Q: A tyrosine sits in a target loop among proline, leucine and valine residues, near a helix rich in glutamate. The target is a DNA polymerase beta domain protein region from Pyrobaculum, and its partner is a 79-residue minibinder.

Target sequence: MTDVLLKALAQWRELATTVARAVKEVRPDAEVYVVGGAAESRLTVLSDIDIAVVLPEEPSREEAVGIIEEIFRRAEELGLPLYVPVEIHVVGPQGFQKLTRRGKAVKLSG

Starting binder: MKYTTKELFDILIKYFEENEITDADKLINELKELAKEYPDNANKLLRLARYVAAGAKGYIEPEKAKKDILELIREFKNA

Structure prediction before any mutation:
């Protein structure tokens, strides 16, 4: 495996870790997972990072958007660059089941 | 009446092609309100707001921010 690929994967994990810290500060009751290609070890330097933030109950769509906004604001304060290719999905248990129906999720231990 | 996803991003392409970003805070807030109105597209709309913010804060050149925003919207429209 080339040194370039290893560095990209390491930087990717650092970005995800920063987001997970932000999530726990905004919603301590949430569980945080990486989903999609990253969870299935298919991530490249060009891929978006999909992070699932799983609340105890299903949020409304407006509530979910507000929480996404707060998470990015806090992540910026923790050093996350504003233009990173990260998508945050704020869901409840049923929404999480839908996100992971055809793939894997990797829990981010904090 | 709500626009479809394609119509929404067509409107945004036209806006960014025809206008300079003169009040970044106002545009960021408008994109955040659109994200609440179009929750299926919230991640994409909030990403555009972050690019506007990055340009305004000097993390990237304003002309590059506009170019990147247009490229992103075209990708979103075709996704």
């Amino acid at each position: 495996m080339t040194d370039v690929l290893l560095k990209a994967l390491a930087q990717w994990r650092e970005l995800a870790t920063t987001v997970a810290r932000a999530v726990k500060e905004v919603r301590p009751d949430a569980e945080v997972y990486v989903v999609g290609g990253a969870a299935e070890s298919r991530l490249t330097v060009l891929s978006d990072i999909d992070i699932a933030v799983v609340l105890p109950e299903e949020p409304s769509r407006e509530e979910a958007v507000g929480i996404i906004e707060e998470i990015f604001r806090r992540a910026e304060e923790l050093g996350l660059p504003l233009y990173v290719p990260v998508e945050i999905h704020v869901v409840g248990p049923q929404g999480f089941q839908k996100l992971t129906r055809r793939g894997k999720a990797v829990k981010l231990s904090g | 009446m709500k626009y479809t996803t394609k119509e929404l991003f067509d409107i945004l392409i036209k806006y960014f092609e025809e206008n300079e970003i003169t009040d970044a805070d106002k545009l960021i807030n408008e994109l955040k309100e659109l994200a609440k109105e179009y929750p299926d597209n919230a991640n994409k709309l909030l990403r555009l707001a972050r690019y506007v913010a990055a340009g305004a804060k000097g993390y990237i050149e304003p002309e590059k921010a506009k170019k990147d925003i247009l490229e992103l919207i075209r990708e979103f429209k075709n996704a």

How are mutations of the binder judged?

A: Each step is compared with the best design so far, called the reference. Every structure and every effect on binding here comes from computation, not from measurement.

Q: Step 1 combines p.Lys32Glu in helix 2 with p.Asn43Gly in helix 3. What do the old residues touch?

A: That is unknown, as the starting binder cannot be placed reliably on the target. The pair scores below the start. Placement stays uncertain, and neither mutation can be blamed alone.

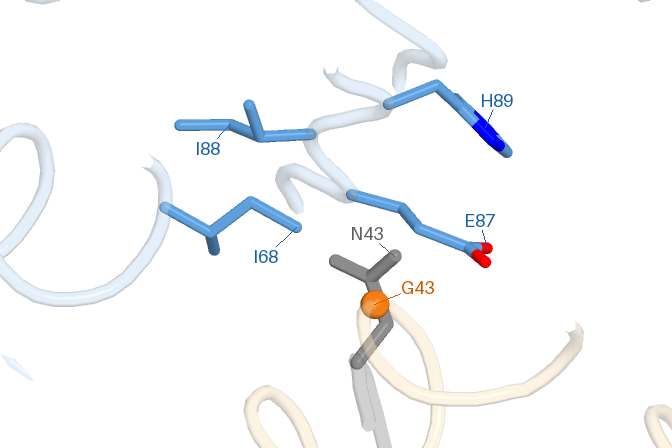
Binder p.Asn43Gly, with the old side chain gray, the new residue orange, and target Ile68, Glu87, Ile88 and His89 blue. Each close-up shows one of several predicted models, with close polar atoms joined by dashes; the text counts only contacts that most of the models share.

Q: Step 2 makes p.Asn43Ser and p.Tyr51Leu, both in helix 3. What happens?

A: Together they are predicted to impair binding. Both side chains shrink, but there is no dependable complex to show why that might matter.

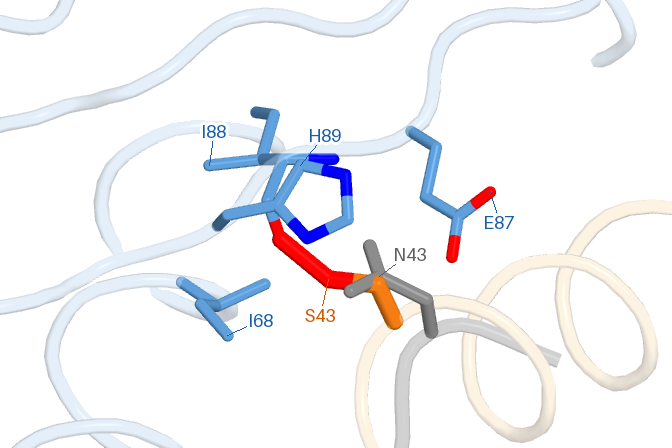
Binder p.Asn43Ser beside target Ile68, Glu87, Ile88 and His89.

Q: And step 3, p.Lys32Met?

A: Removing this charge is predicted to be harmless, with no real gain. The binder's position is still unresolved, and the start remains the reference.

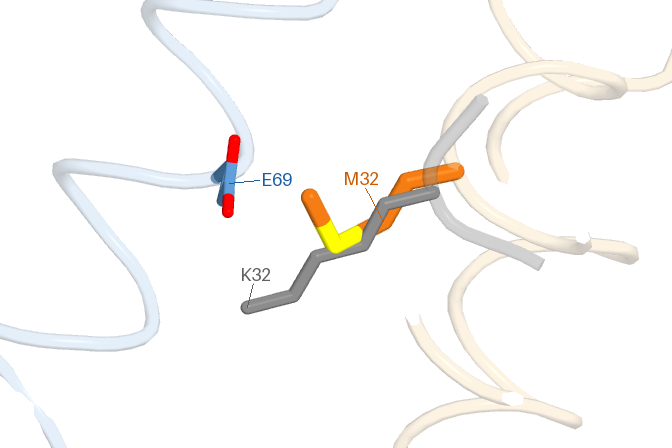
Binder p.Lys32Met beside target Glu69.

Q: Step 4 swaps an amide for a longer, nonpolar side chain, p.Asn43Met. How does it compare?

A: It scores below the reference, again without trustworthy contacts to explain it.

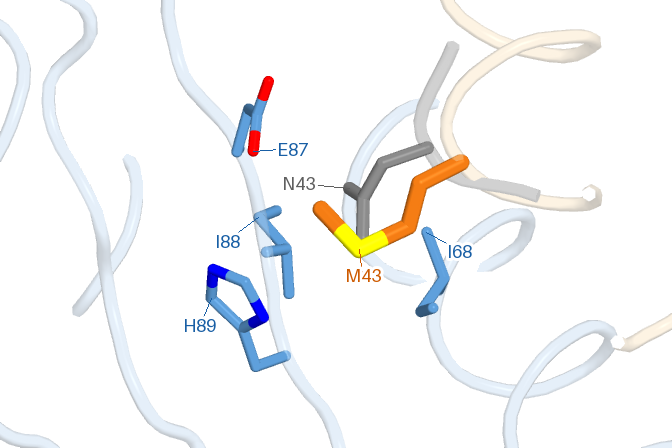
Binder p.Asn43Met with target Ile68, Glu87, Ile88 and His89.

Q: What about step 5, p.Arg50Tyr in helix 3?

A: Trading the charge for a ring is predicted to be harmful. The complex remains too uncertain to suggest a cause.

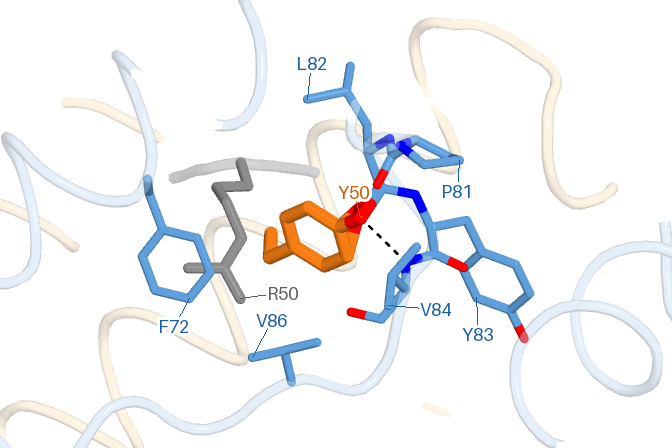
Binder p.Arg50Tyr with target residues including Phe72, Leu82 and Val86.

Q: Step 6 tries a tyrosine in helix 2, p.Lys36Tyr. What follows?

A: It is predicted to improve binding greatly and becomes the reference. The binder now has a well-defined placement, with Tyr36 against Glu62, Val65 and Gly66 of the target helix. Glycine has no side chain, so it probably leaves a shallow hollow that a flat ring covers well.

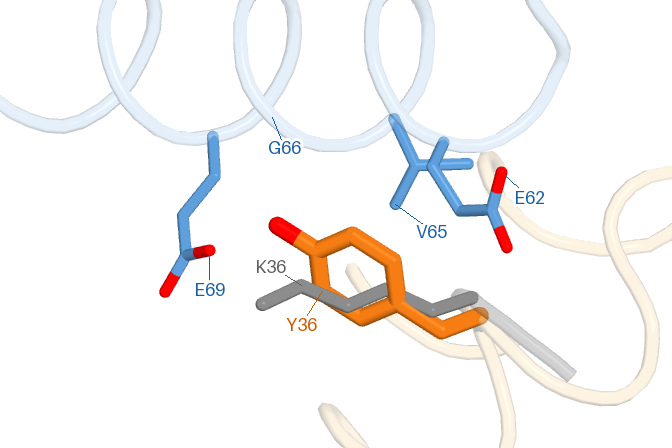
Binder p.Lys36Tyr with target Glu62, Val65, Gly66 and Glu69.

Q: Step 7 changes the neighbor, p.Ala35Val. Where does the alanine sit?

A: It just grazes target Val65. The mutation scores far below the reference, and the placement becomes unreliable. A branched valine may crowd this spot, and it also suits a helix less well than alanine.

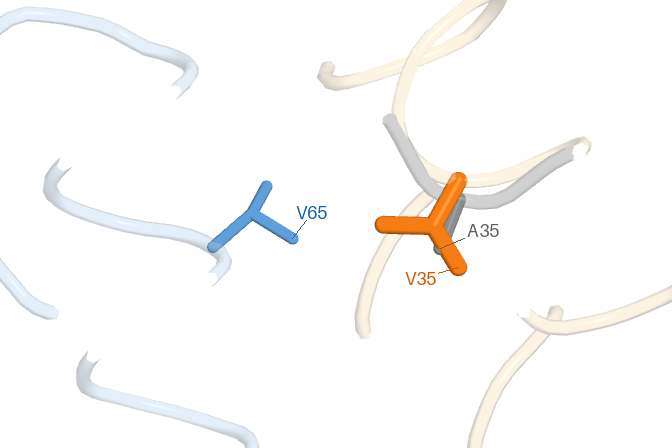
Binder p.Ala35Val beside target Val65.

Q: What does step 8 do, with p.Arg50Phe and p.Ala54Asp in helix 3?

A: Binder Arg50 rests against target Phe72, and Ala54 against target Leu82. The pair scores about level with the reference and is not kept.

The binder shifts. Its Phe50 meets target Glu69, Phe72, Arg73 and Leu82, while its Asp54 lies near the like charge of target Glu76. Binder Asn43, Leu46 and Arg47 gain contacts on the target helix, but Arg47 leaves target Asp48 and Pro85, and binder Tyr51 leaves target Tyr83. Gains and losses may cancel.

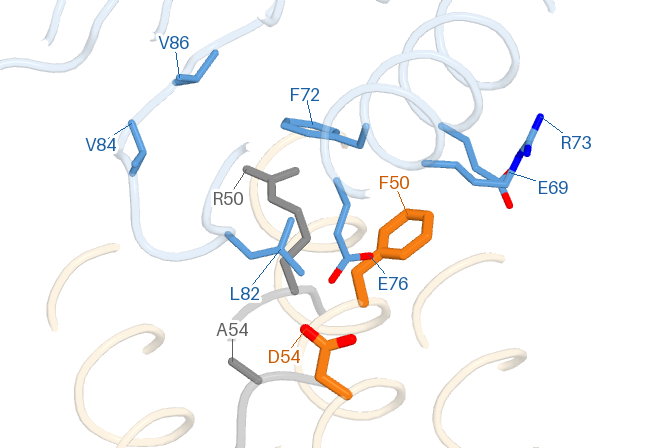
Binder p.Arg50Phe and p.Ala54Asp with target residues including Phe72, Glu76 and Leu82.

Q: Step 9 pairs p.Tyr36Arg with p.Arg47Met. What is replaced?

A: Binder Tyr36 covers target Glu62, Val65 and Gly66, while Arg47, in helix 3, forms a salt bridge with target Asp48 and leans on Pro85. The pair is predicted to impair binding severely. No reliable placement survives, perhaps because ring and salt bridge go together, though their shares cannot be separated.

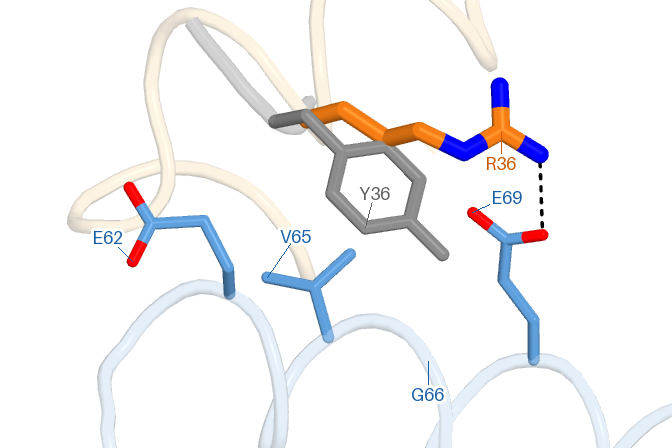
Binder p.Tyr36Arg with target Glu62, Val65, Gly66 and Glu69.

Q: And step 10, p.Lys32Asn?

A: The lysine lies along target Glu69 and forms a salt bridge with it. The mutation is predicted to be harmful. Short, neutral asparagine hardly reaches that glutamate, so the lost charge pairing and packing are likely causes.

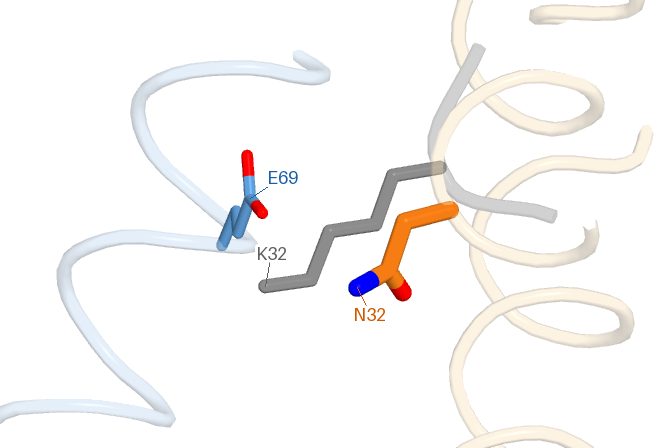
Binder p.Lys32Asn beside target Glu69.

Q: Step 11 combines p.Lys32Glu and p.Ala54Thr. How does it fare?

A: The lysine pairs with target Glu69, and the alanine touches target Leu82. This variant scores far below the reference and cannot be positioned with confidence. Charge repulsion at binder position 32 or crowding at 54 could contribute.

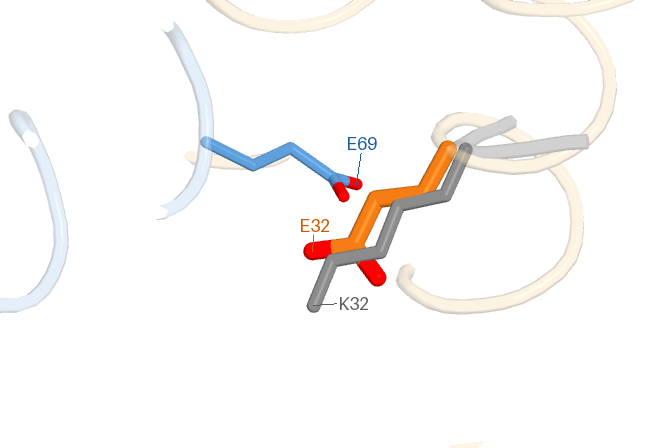
Binder p.Lys32Glu beside target Glu69.

Q: What if p.Lys32Glu comes with p.Tyr36Lys, as in step 12?

A: That replaces both the partner of target Glu69 and the ring over target Val65 and Gly66. The pair is predicted to impair binding. Binder Glu32 still touches target Glu69, now joined by binder Leu46, but the salt bridge is gone, and Lys36 only skims target Glu62, Val65 and Glu69. Either change could loosen the hold on this helix.

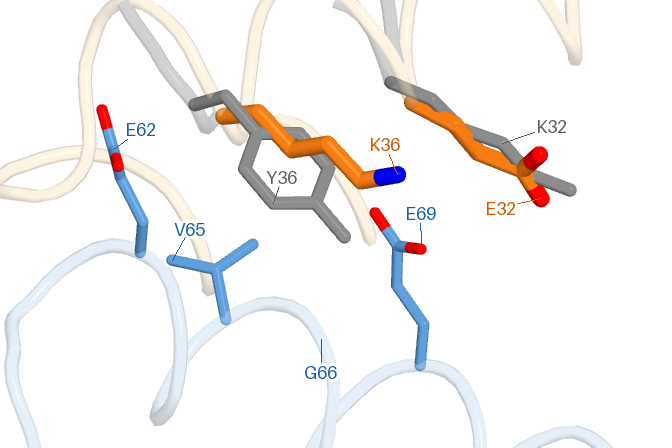
Binder p.Tyr36Lys and p.Lys32Glu with target Glu62, Val65, Gly66 and Glu69.

Q: Step 13 is p.Leu46Phe, in helix 3. What does the leucine contact?

A: It touches target Ile68. The mutation scores far above the reference and is carried forward with Tyr36. Phe46 spans target Val65, Ile68 and Glu69, although binder Tyr36 loses touch with target Glu62. The broader ring probably fills the space against the helix more completely.

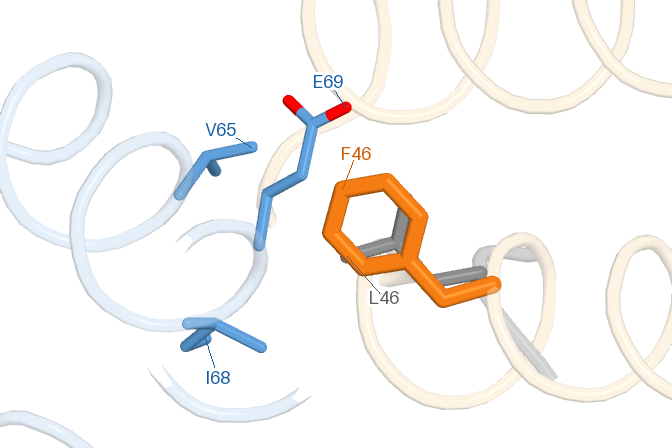
Binder p.Leu46Phe with target Val65, Ile68 and Glu69.

Q: Step 14 brings p.Lys57Val in helix 3 and p.Tyr59Glu in the following loop. What changes?

A: The lysine brushes target Leu82, and the tyrosine rests on it. The pair is predicted to be helpful, and both enter the reference.

Val57 remains marginal, whereas Glu59 lies against target Pro81 and Leu82 and hydrogen-bonds to the backbone of Leu82 and Tyr83. Binder Lys64 also reaches target Tyr83. A carboxylate accepting bonds from backbone amides is a plausible explanation, but neither mutation is tested alone.

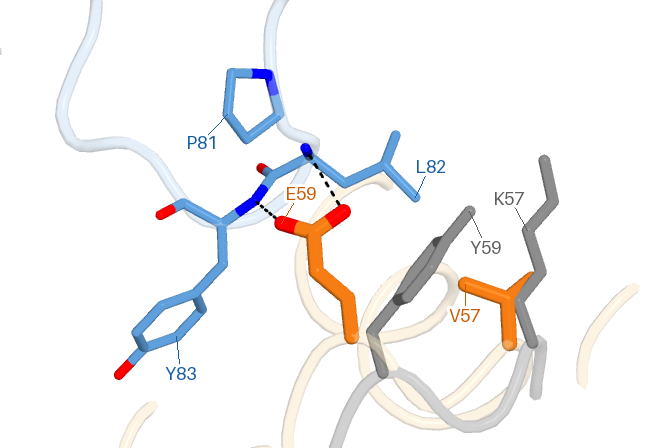
Binder p.Tyr59Glu and p.Lys57Val with target Pro81, Leu82 and Tyr83.

Q: How does step 15, p.Tyr36Met, turn out?

A: In this reference, the tyrosine covers target Val65, Gly66 and Glu69 and hydrogen-bonds to that glutamate. Methionine scores below it. Only the contact with target Val65 remains, suggesting that a flexible nonpolar chain cannot stand in for the ring and its hydroxyl.

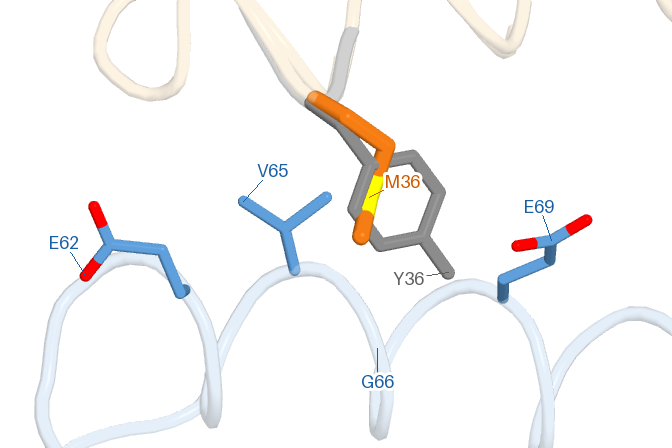
Binder p.Tyr36Met with target Glu62, Val65, Gly66 and Glu69.

Q: Step 16 makes p.Asn43Gly on its own. What is the asparagine doing now?

A: It sits against Glu87 and Ile88 on a target strand and hydrogen-bonds to the Ile88 backbone. The mutation is predicted to impair binding. Glycine scarcely meets either residue, and binder Lys64 leaves target Tyr83. Binder Phe46, Arg50 and Tyr51 gain contacts with target Phe72, Leu82 and Val84, respectively, but these apparently fail to offset the lost bond and glycine's poor fit in a helix.

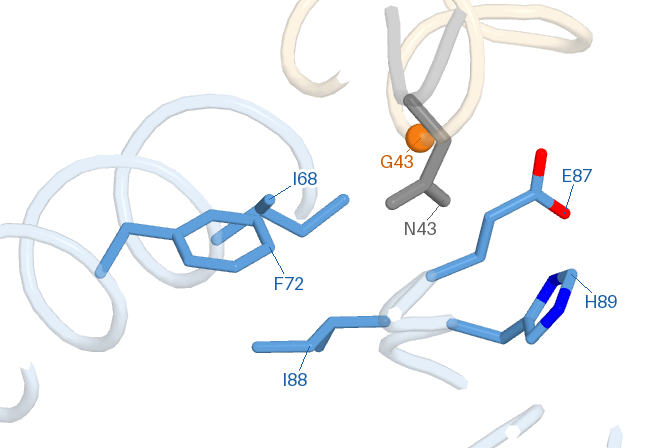
Binder p.Asn43Gly with target Ile68, Phe72, Glu87, Ile88 and His89.

Q: What about step 17, p.Ile60Phe in the binder loop?

A: The isoleucine nestles against target Tyr83. The mutation is predicted to be very harmful. Phenylalanine keeps that contact, but binder Glu59 loses its touch on target Pro81 and its bond to the Leu82 backbone. Binder Arg50 gains contact with target Leu82 but loses a backbone bond to Val86. The larger ring seems to displace its neighbors.

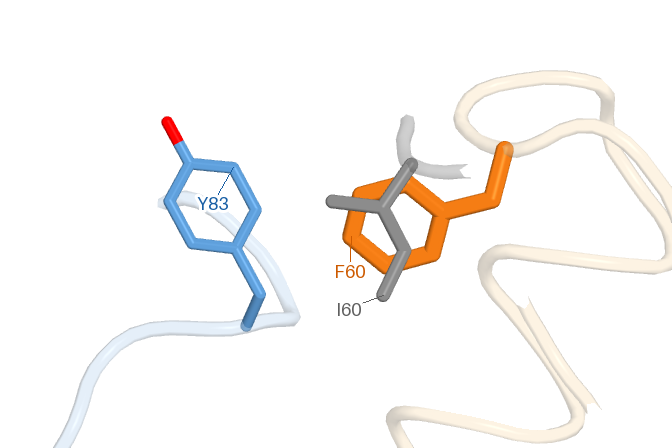
Binder p.Ile60Phe beside target Tyr83.

Q: And step 18, p.Glu59Leu?

A: The glutamate touches target Pro81 and Leu82 and bonds to that loop's backbone. Leucine scores below it. It retains only the contact with target Leu82, and binder Lys64 parts from target Tyr83. This suggests that hydrogen bonding matters here, even beside nonpolar side chains.

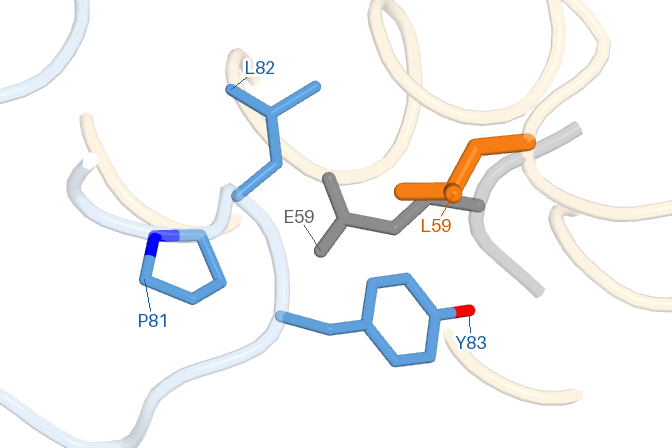
Binder p.Glu59Leu with target Pro81, Leu82 and Tyr83.

Q: Which design ranks highest overall?

A: The reference from step 14, carrying p.Lys36Tyr, p.Leu46Phe, p.Lys57Val and p.Tyr59Glu. It scores far above the start, and its interface is predicted with confidence.

Its sequence is: MKYTTKELFDILIKYFEENEITDADKLINELKELAYEYPDNANKLFRLARYVAAGAVGEIEPEKAKKDILELIREFKNA

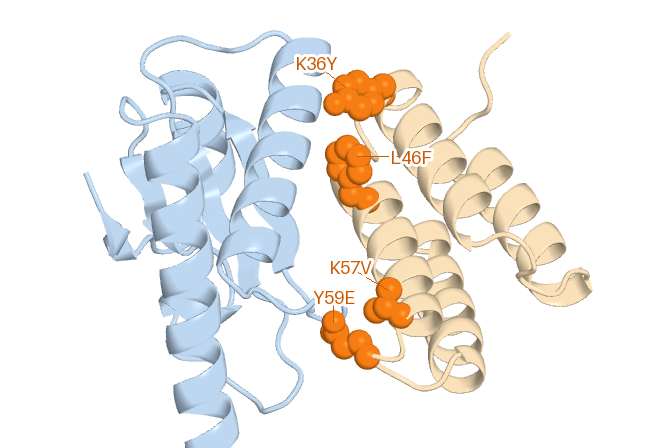
The whole final complex, with the target pale blue, the binder pale orange and side chains that differ from the start as orange spheres.

Q: What does this target want from a binder?

A: Along the target helix from Val65 to Glu69, the predictions favor aromatic rings: binder Tyr36 and Phe46 each bring a large computed gain. On the target's strand and loop, they favor polar side chains that bond to backbone, with binder Asn43 reaching target Ile88 and binder Glu59 reaching target Leu82 and Tyr83.

Binder Tyr51, Ile60, Lys64 and Asp68 surround that target tyrosine, the aspartate adding a hydrogen bond. Binder Ala53 and Ala54 meet target Leu82, and binder Arg50 links target Phe72 with the Val86 backbone. Salt bridges join binder Arg47 to target Asp48 and binder Asp40 to target Arg61, though no step isolates their value.

The predictions also favor keeping lysine over asparagine at binder position 32. They disfavor extra bulk at 35 and 60, losing the ring at 36, and giving up the hydrogen bonds at 43 and 59.